Scientist: Which surface of the target does the binder cover?

Colleague: A mostly helical face of FliS, a flagellar secretion chaperone from a Gemmatimonadota bacterium, where hydrophobic side chains lie among polar and charged ones, along with an adjoining loop. All structures and binding effects here come from a structure prediction model, not from laboratory measurement.

Scientist: The target sequence is: MSYDRNLSTYRETSVMGSSREQLVPLLYEHLLVNLKRAAAQIRQGDLEGKAQSFSNASAIVYELLAALDFDRGGELASRLASLYAFWTQEISDISRTLDLDRLDQLIELVQPLHESWVEAARAAGQERAAGGAA

The starting design, a 74-residue minibinder with three helices, is: SLEELLAELFGDRLPPYSPEEKEKNEKIGEKYIEEVRKEGKTEEGREEARKRAREIIPKVRKELAEGVEELKKE

Modelled complex:
């Protein structure tokens, strides 16, 4: 839809290529958008919309989990896997219970990692641009 | 380097991902999901899982910040 077009435009103009360094922060961004949308939909009584938003959020967490390199990632990959598994279970429970306080707490857990991934991707993109841009 | 850290977390193949490697990672991930589901069957297990998630986040953030610092040294 229009969101994908806007994101694609920004990514296409970047020398960084964006696909590798930007994949994880992009997935976190969409995860947060869907969790916040679900919160608004719960407040509005839009249960069909909320179910779709949580389905999108769950799919994103599953992609993050499937993207981990358990052969090379060591303890960090295991920590992230445990965290992503917990997020999957929280999304399922919150969708069933409509517990807005737990949803807010989940968003608060996700947000600082998103910030860390944005910074890591920015730093990696600068390194790639410096090395490859001639 | 941070690029090496990202490769360690997600492999050289992010994206595109080979179907075989994606399936392997999904099966490992499903084991983590099943363990959290089993743990969450009790209120005590649910609280322990929540506590663990809160403790993991600063460790992951520290690892990512260290990767950024290594890039700055180069």
């Amino acid at each position: 839809m229009s969101y994908d077009r806007n994101l694609s435009t920004y990514r296409e103009t970047s020398v960084m290529g964006s696909s590798r360094e930007q994949l994880v922060p992009l997935l976190y961004e969409h995860l947060l958008v869907n969790l916040k949308r679900a919160a608004a939909q719960i407040r509005q009584g839009d249960l069909e919309g909320k179910a779709q938003s949580f389905s999108n959020a769950s799919a994103i967490v599953y992609e993050l989990l499937a993207a981990l390199d358990f052969d090379r990632g060591g303890e960090l990959a295991s920590r992230l896997a445990s965290l992503y598994a917990f997020w999957t279970q929280e999304i399922s429970d919150i969708s069933r219970t409509l517990d807005l306080d737990r949803l807010d707490q989940l968003i608060e857990l996700v947000q600082p990692l998103h910030e860390s991934w944005v910074e890591a991707a920015r730093a990696a993109g600068q390194e790639r641009a410096a090395g490859g841009a001639a | 380097s941070l690029e090496e850290l990202l490769a360690e977390l997600f492999g050289d193949r992010l994206p595109p991902y080979s179907p075989e490697e994606k399936e392997k990672n999904e099966k490992i991930g499903e084991k983590y999901i099943e363990e959290v589901r089993k743990e969450g069957k009790t209120e005590e297990g649910r609280e322990e899982a929540r506590k663990r998630a809160r403790e993991i986040i600063p460790k992951v953030r520290k690892e990512l910040a260290e990767g950024v610092e290594e890039l700055k040294k180069e």

Each step is compared with the reference, the best binder so far. What does isoleucine in place of Leu2 do?

Colleague: Computed binding stays about level. In the binder's first helix, Leu2 rests against target Ala120, Ala123 and Ala124. Isoleucine, also hydrophobic, retains only Ala124. The starting design remains the reference.

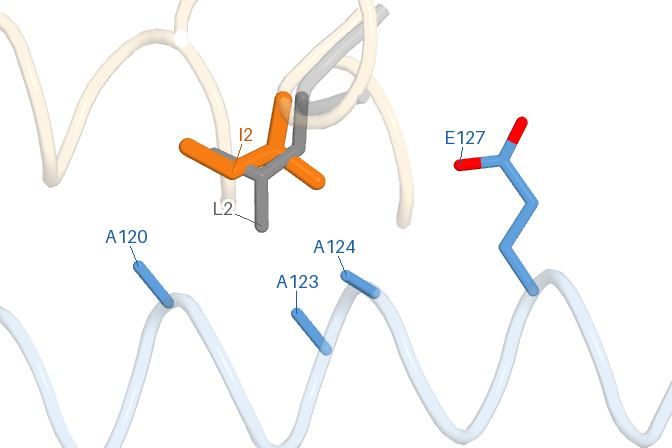
Isoleucine (orange) in place of Leu2 (gray), with target Ala120, Ala123 and Ala124 in blue. Each close-up shows one of several predicted models, with close polar atoms joined by dashes; the text goes by what most predictions agree on, which may be fewer bonds.

Scientist: And leucine in place of Arg61, in the third helix?

Colleague: That is expected to hurt, so it is dropped. Arg61 lies against target Pro112 and hydrogen-bonds to its backbone and to Ser116. Leucine touches target Pro112 and Leu113, but its side chain cannot form hydrogen bonds, which probably explains the loss.

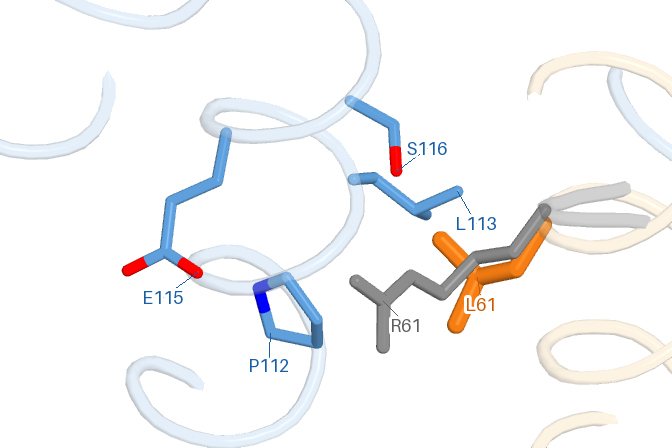
Leucine in place of Arg61, near target Pro112, Leu113 and Ser116.

Scientist: What about phenylalanine in place of Arg61?

Colleague: Computed binding goes down sharply, and arginine stays. The ring also meets target Pro112 and Leu113 without the hydrogen bonds, while binder Ala49, Ile56 and Ile57 lose some packing. Its rigid bulk may disturb how the helix sits.

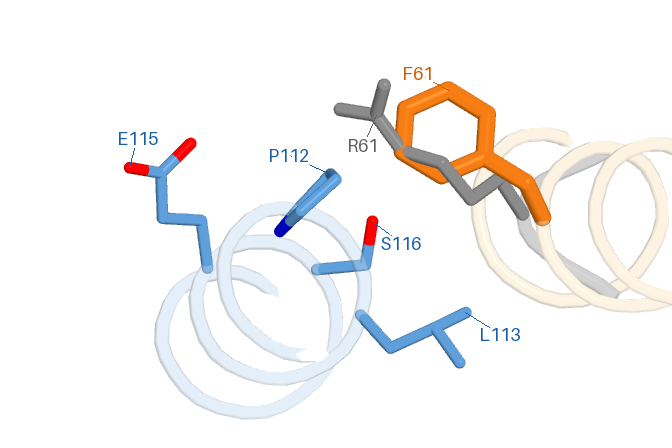
Phenylalanine in place of Arg61, near target Pro112, Leu113 and Ser116.

Scientist: How does methionine in place of Gly40 fare?

Colleague: It is expected to help, and this design becomes the reference. Glycine, in the second helix, has no lasting contact, whereas methionine reaches target Phe86 and Gln89. Binder Arg37 also settles against that glutamine. A flexible hydrophobic chain plausibly covers more of the aromatic ring, and methionine generally suits a helix better than glycine.

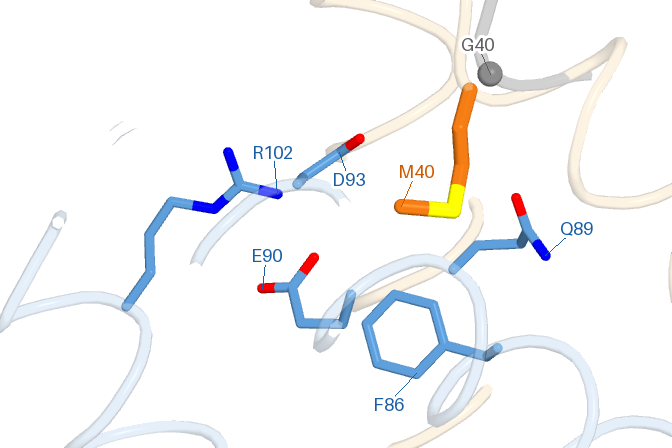
Methionine in place of Gly40, beside target Phe86 and Gln89.

Scientist: What happens with methionine in place of Tyr17?

Colleague: Computed binding hardly moves, so tyrosine stays. Either side chain at this loop position only grazes target Ala66 and Ala67, suggesting that little depends on the ring.

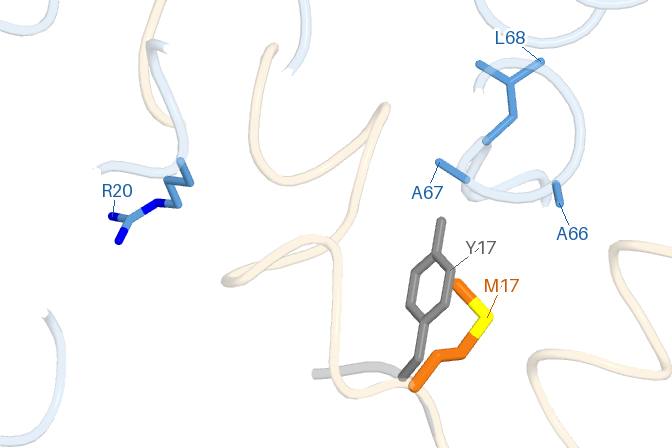
Methionine in place of Tyr17, near target Ala66 and Ala67.

Scientist: And serine in place of Leu71?

Colleague: It is expected neither to help nor to hurt, and is not kept. Leucine, late in the third helix, covers target Ala123 and Ala124, while serine just brushes Ala123 and Glu127. Binder Leu2 picks up both alanines, perhaps compensating.

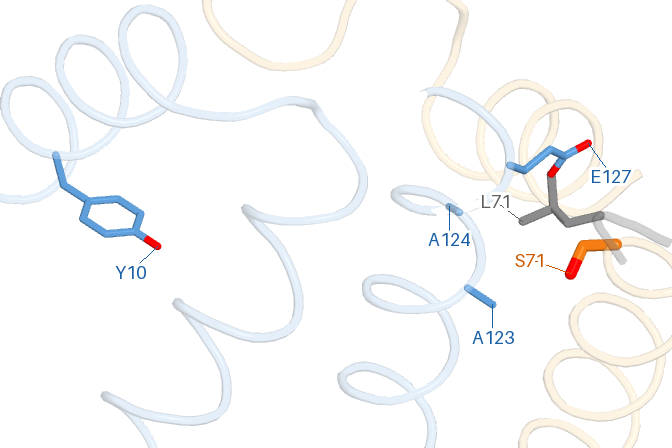
Serine in place of Leu71, near target Ala123, Ala124 and Glu127.

Scientist: What of arginine in place of Lys24 together with phenylalanine in place of Asn25?

Colleague: Computed binding is much the same, and neither is adopted. In the second helix, arginine preserves lysine's salt bridge to target Asp71. Phenylalanine gives up asparagine's hydrogen bonds to the target backbone at Ala66 and Leu68, but lies along Asp69, Phe70 and Asp71, possibly an even trade.

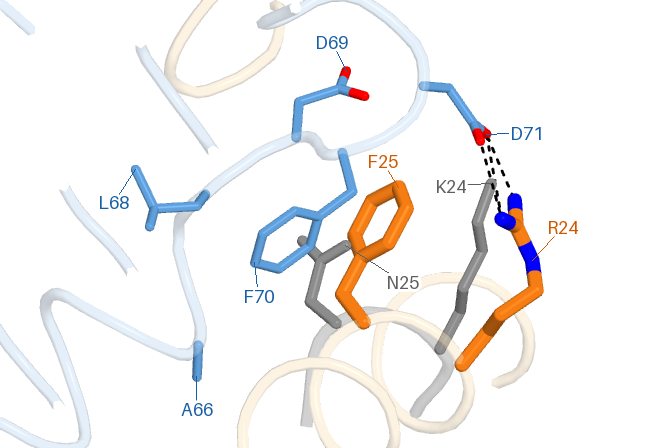
Arginine in place of Lys24 and phenylalanine in place of Asn25, beside target Asp69, Phe70 and Asp71.

Scientist: And leucine in place of Glu74?

Colleague: No real change in binding is predicted, so the reference stands. Glutamate at the binder's tip has no stable partner, and leucine only skims target Glu127.

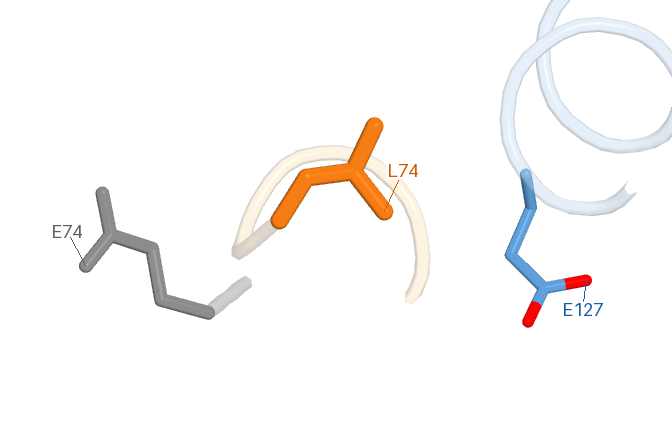
Leucine in place of Glu74 near target Glu127, with the old binder overlaid on the new pose.

Scientist: What does methionine in place of Leu5 do?

Colleague: It leaves computed binding about where it is. In the reference, this first-helix leucine has no consistent contact. Methionine reaches target Leu76, but without evident benefit, and is not retained.

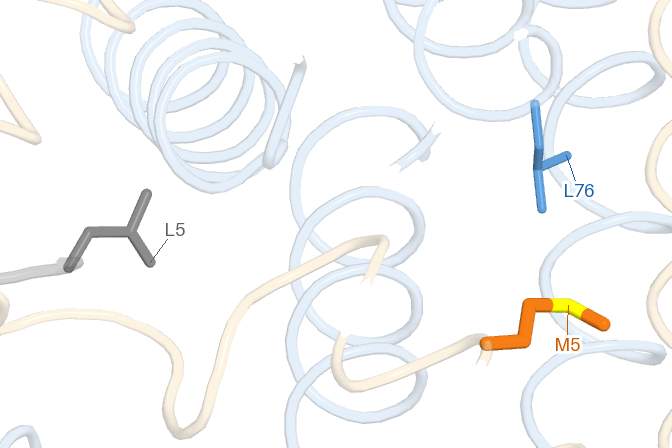
Methionine in place of Leu5 near target Leu76, with the old binder overlaid on the new pose.

Scientist: How about tyrosine in place of Phe10, with valine in place of Glu74?

Colleague: The pair is expected to bind about as well, and is set aside. Tyrosine meets target Leu23, whereas the reference's Phe10, in the first helix, has no settled contact. Binder position 74 stays unengaged. The pose moves, but a different arrangement need not be a better one.

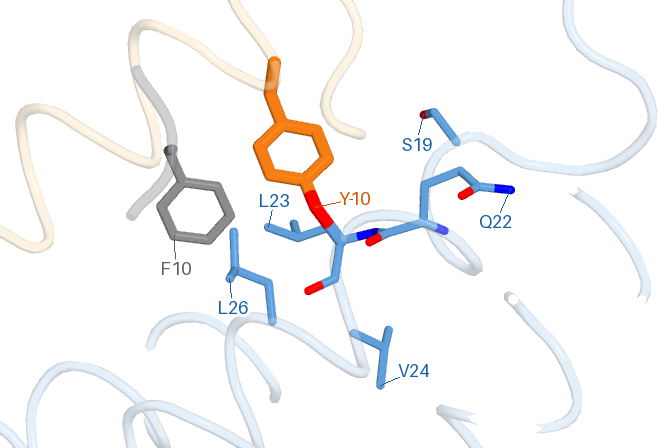
Tyrosine in place of Phe10 near target Leu23 and Val24, with the old binder overlaid on the new pose.

Scientist: And histidine in place of both Leu5 and Leu64?

Colleague: This is expected to be a much weaker binder, so both leucines stay. His5 scarcely reaches target Leu76. His64, in the third helix, keeps leucine's contacts with target Ser116 and Trp117 and adds Ala120, but binder Arg61 loses its hydrogen bond to the target backbone. A polar ring may fit poorly beside the tryptophan, though the step cannot separate the substitutions.

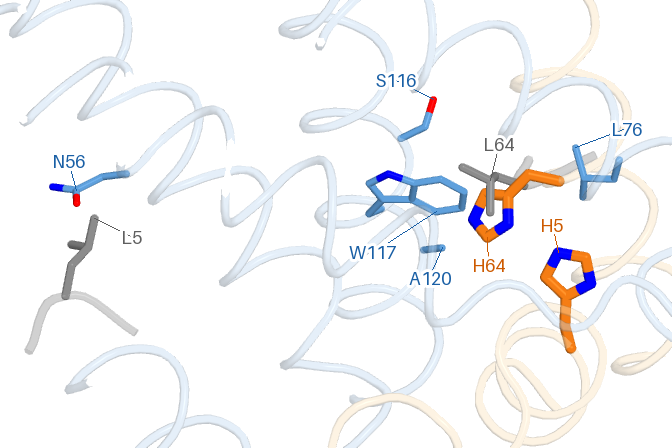
Histidine in place of Leu5 and Leu64, with target Leu76, Ser116, Trp117 and Ala120.

Scientist: What about lysine in place of both Arg50 and Val60?

Colleague: Computed binding goes down a long way, and this third-helix pair is discarded. Val60 nestles among target Leu76, Leu80 and Leu113, while lysine there meets Leu113 and Trp117. Lys50 keeps target Phe86 but exchanges arginine's salt bridge with Glu90 for a hydrogen bond to Gln105. Putting a charge among leucines is a plausible cost, although neither substitution appears alone.

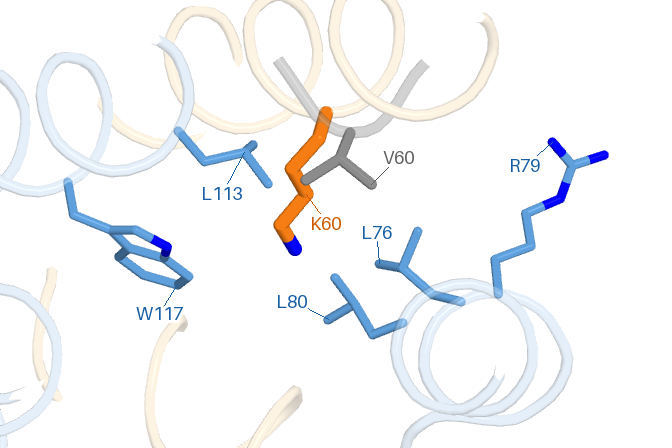
Lysine in place of Val60, among target Leu76, Leu80, Leu113 and Trp117.

Scientist: And phenylalanine in place of Ala49?

Colleague: It is expected to hurt badly, so alanine stays. Both touch target Phe86 from the third helix, but with the ring present, binder Tyr32 loses target Ser82 and binder Ile56 loses target Leu83. Despite new contacts elsewhere, the likely reading is that this spot has little spare room.

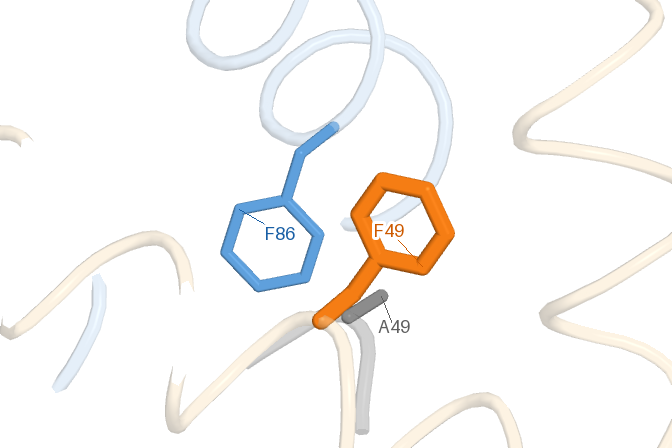
Phenylalanine in place of Ala49, beside target Phe86.

Scientist: What comes of leucine in place of Asp12, with lysine in place of Arg50?

Colleague: Computed binding goes up, and both join Met40 in the new reference. Asp12, in the binder's loop, has no regular partner, while leucine tucks against target Val24 and Trp117. Lys50 stays on target Phe86, losing both arginine's salt bridge to Glu90 and its closeness to the like-charged Arg102. Added hydrophobic burial and reduced repulsion could each contribute, and the pose changes too, so the credit belongs to the pair.

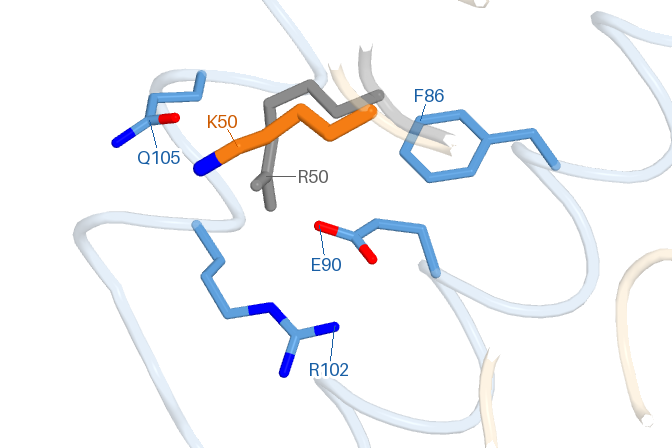
Lysine in place of Arg50, with target Phe86, Glu90 and Arg102.

Scientist: And valine in place of Glu3, with phenylalanine in place of Arg61?

Colleague: That is expected to be a weaker binder, and is not kept. Valine forfeits the first helix's salt bridge to target Arg20. Phenylalanine lies against target Pro112, Leu113 and Ser116, but lacks arginine's hydrogen bonds and its salt bridge to Glu115. This fits the earlier steps at binder position 61, though either substitution may contribute.

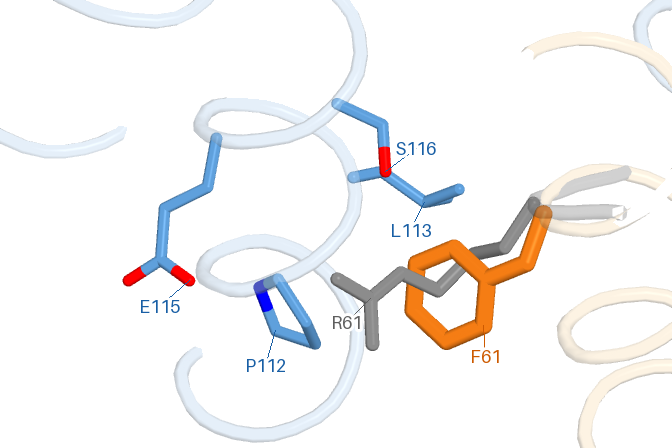
Phenylalanine in place of Arg61, near target Pro112, Glu115 and Ser116.

Scientist: How about aspartate in place of Glu8 and glutamate in place of Lys59?

Colleague: Computed binding holds roughly steady, and the reference is unchanged. Asp8 forms a salt bridge with target Arg72, which Glu8 hardly reaches. Glu59 turns a like-charge encounter with target Arg79 into a salt bridge. Binder Glu26 loses its bridge to target Arg5, however, and exposed charge pairs often yield little because water competes for them.

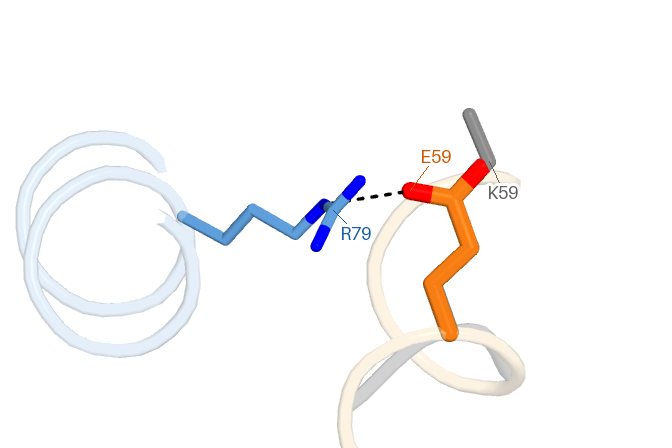
Glutamate in place of Lys59, beside target Arg79.

Scientist: What does arginine in place of Lys24 do alone?

Colleague: It is expected to make little difference, so lysine stays. Either positive side chain pairs with target Asp71, suggesting they are interchangeable here.

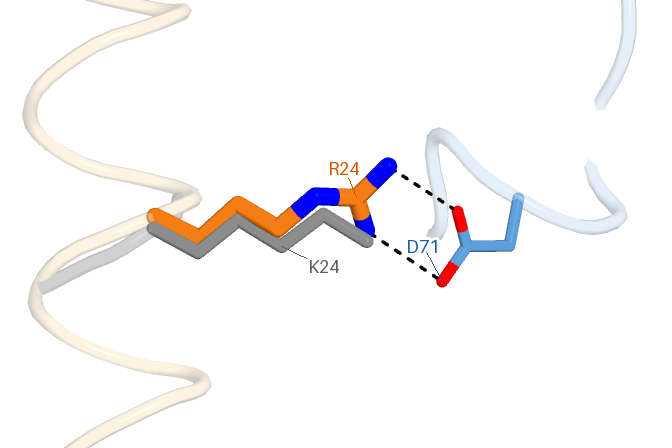
Arginine in place of Lys24, beside target Asp71.

Scientist: And arginine in place of Leu12, with tyrosine in place of Val68?

Colleague: Computed binding goes down steeply, and neither is carried forward. Arginine abandons leucine's contacts with target Val24 and Trp117 for a hydrogen bond to the Ala66 backbone. Tyrosine, in the third helix, retains target Ala120 and Ala123 but loses Glu119, and the binder repositions. Lost hydrophobic burial, a bulky ring against the alanines, or both could be responsible.

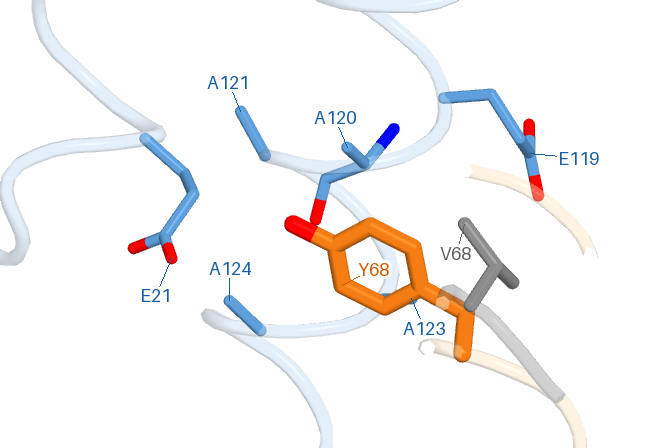
Tyrosine in place of Val68, near target Glu119, Ala120 and Ala123.

Scientist: What about isoleucine in place of Leu2 on this reference?

Colleague: Computed binding is again essentially unchanged, and leucine stays. It now leans on target Arg128, while isoleucine only grazes Ala124, so the exact packing here seems to matter little.

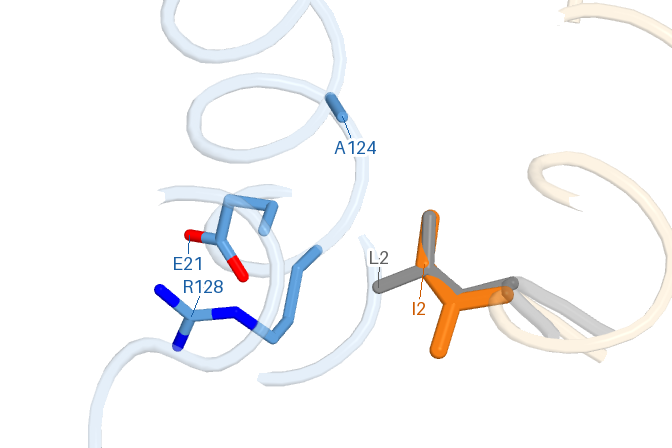
Isoleucine in place of Leu2, near target Ala124 and Arg128.

Scientist: Which design comes out best overall?

Colleague: The one with methionine in place of Gly40, leucine in place of Asp12 and lysine in place of Arg50. It is expected to be a much stronger binder than the start, and its interface is predicted with confidence. Its sequence is: SLEELLAELFGLRLPPYSPEEKEKNEKIGEKYIEEVRKEMKTEEGREEAKKRAREIIPKVRKELAEGVEELKKE

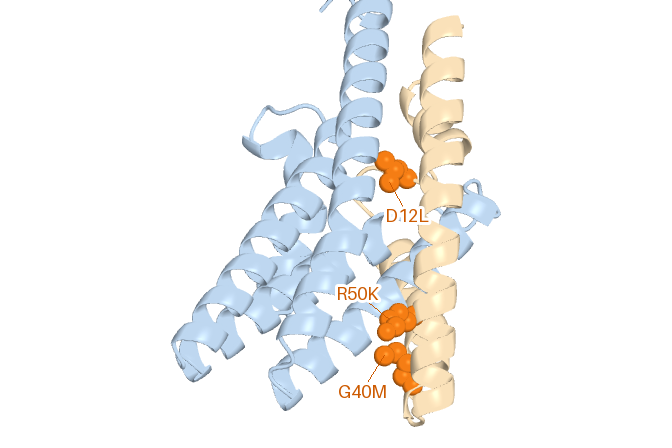
The whole final complex, with the target pale blue, the binder pale orange and the side chains that differ from the start as orange spheres.

Scientist: So what does this target want from a binder?

Colleague: The predictions favor hydrophobic side chains sized to the available space. Around target Phe86, that means flexible Met40 and small Ala49 on the binder. Binder Ile56, Ile57 and Val60 cover the target's leucine-rich patch, although the isoleucines are never varied. Binder Leu64 and Leu12 both meet target Trp117, with Leu12 favored in combination with Lys50. Among polar contacts, the clearest preference is for binder Arg61, which bonds to the target's Pro112 backbone, Glu115 and Ser116.

The predictions argue against leucine or phenylalanine at binder position 61 and a large ring at 49. Paired substitutions also suggest, less certainly, avoiding positive charge at 12 or 60, histidine at 64 and tyrosine at 68. The binder's ends and extra surface salt bridges offer little in these steps. What the predictions favor is covering more hydrophobic surface without crowding it, while keeping Arg61's polar contacts intact.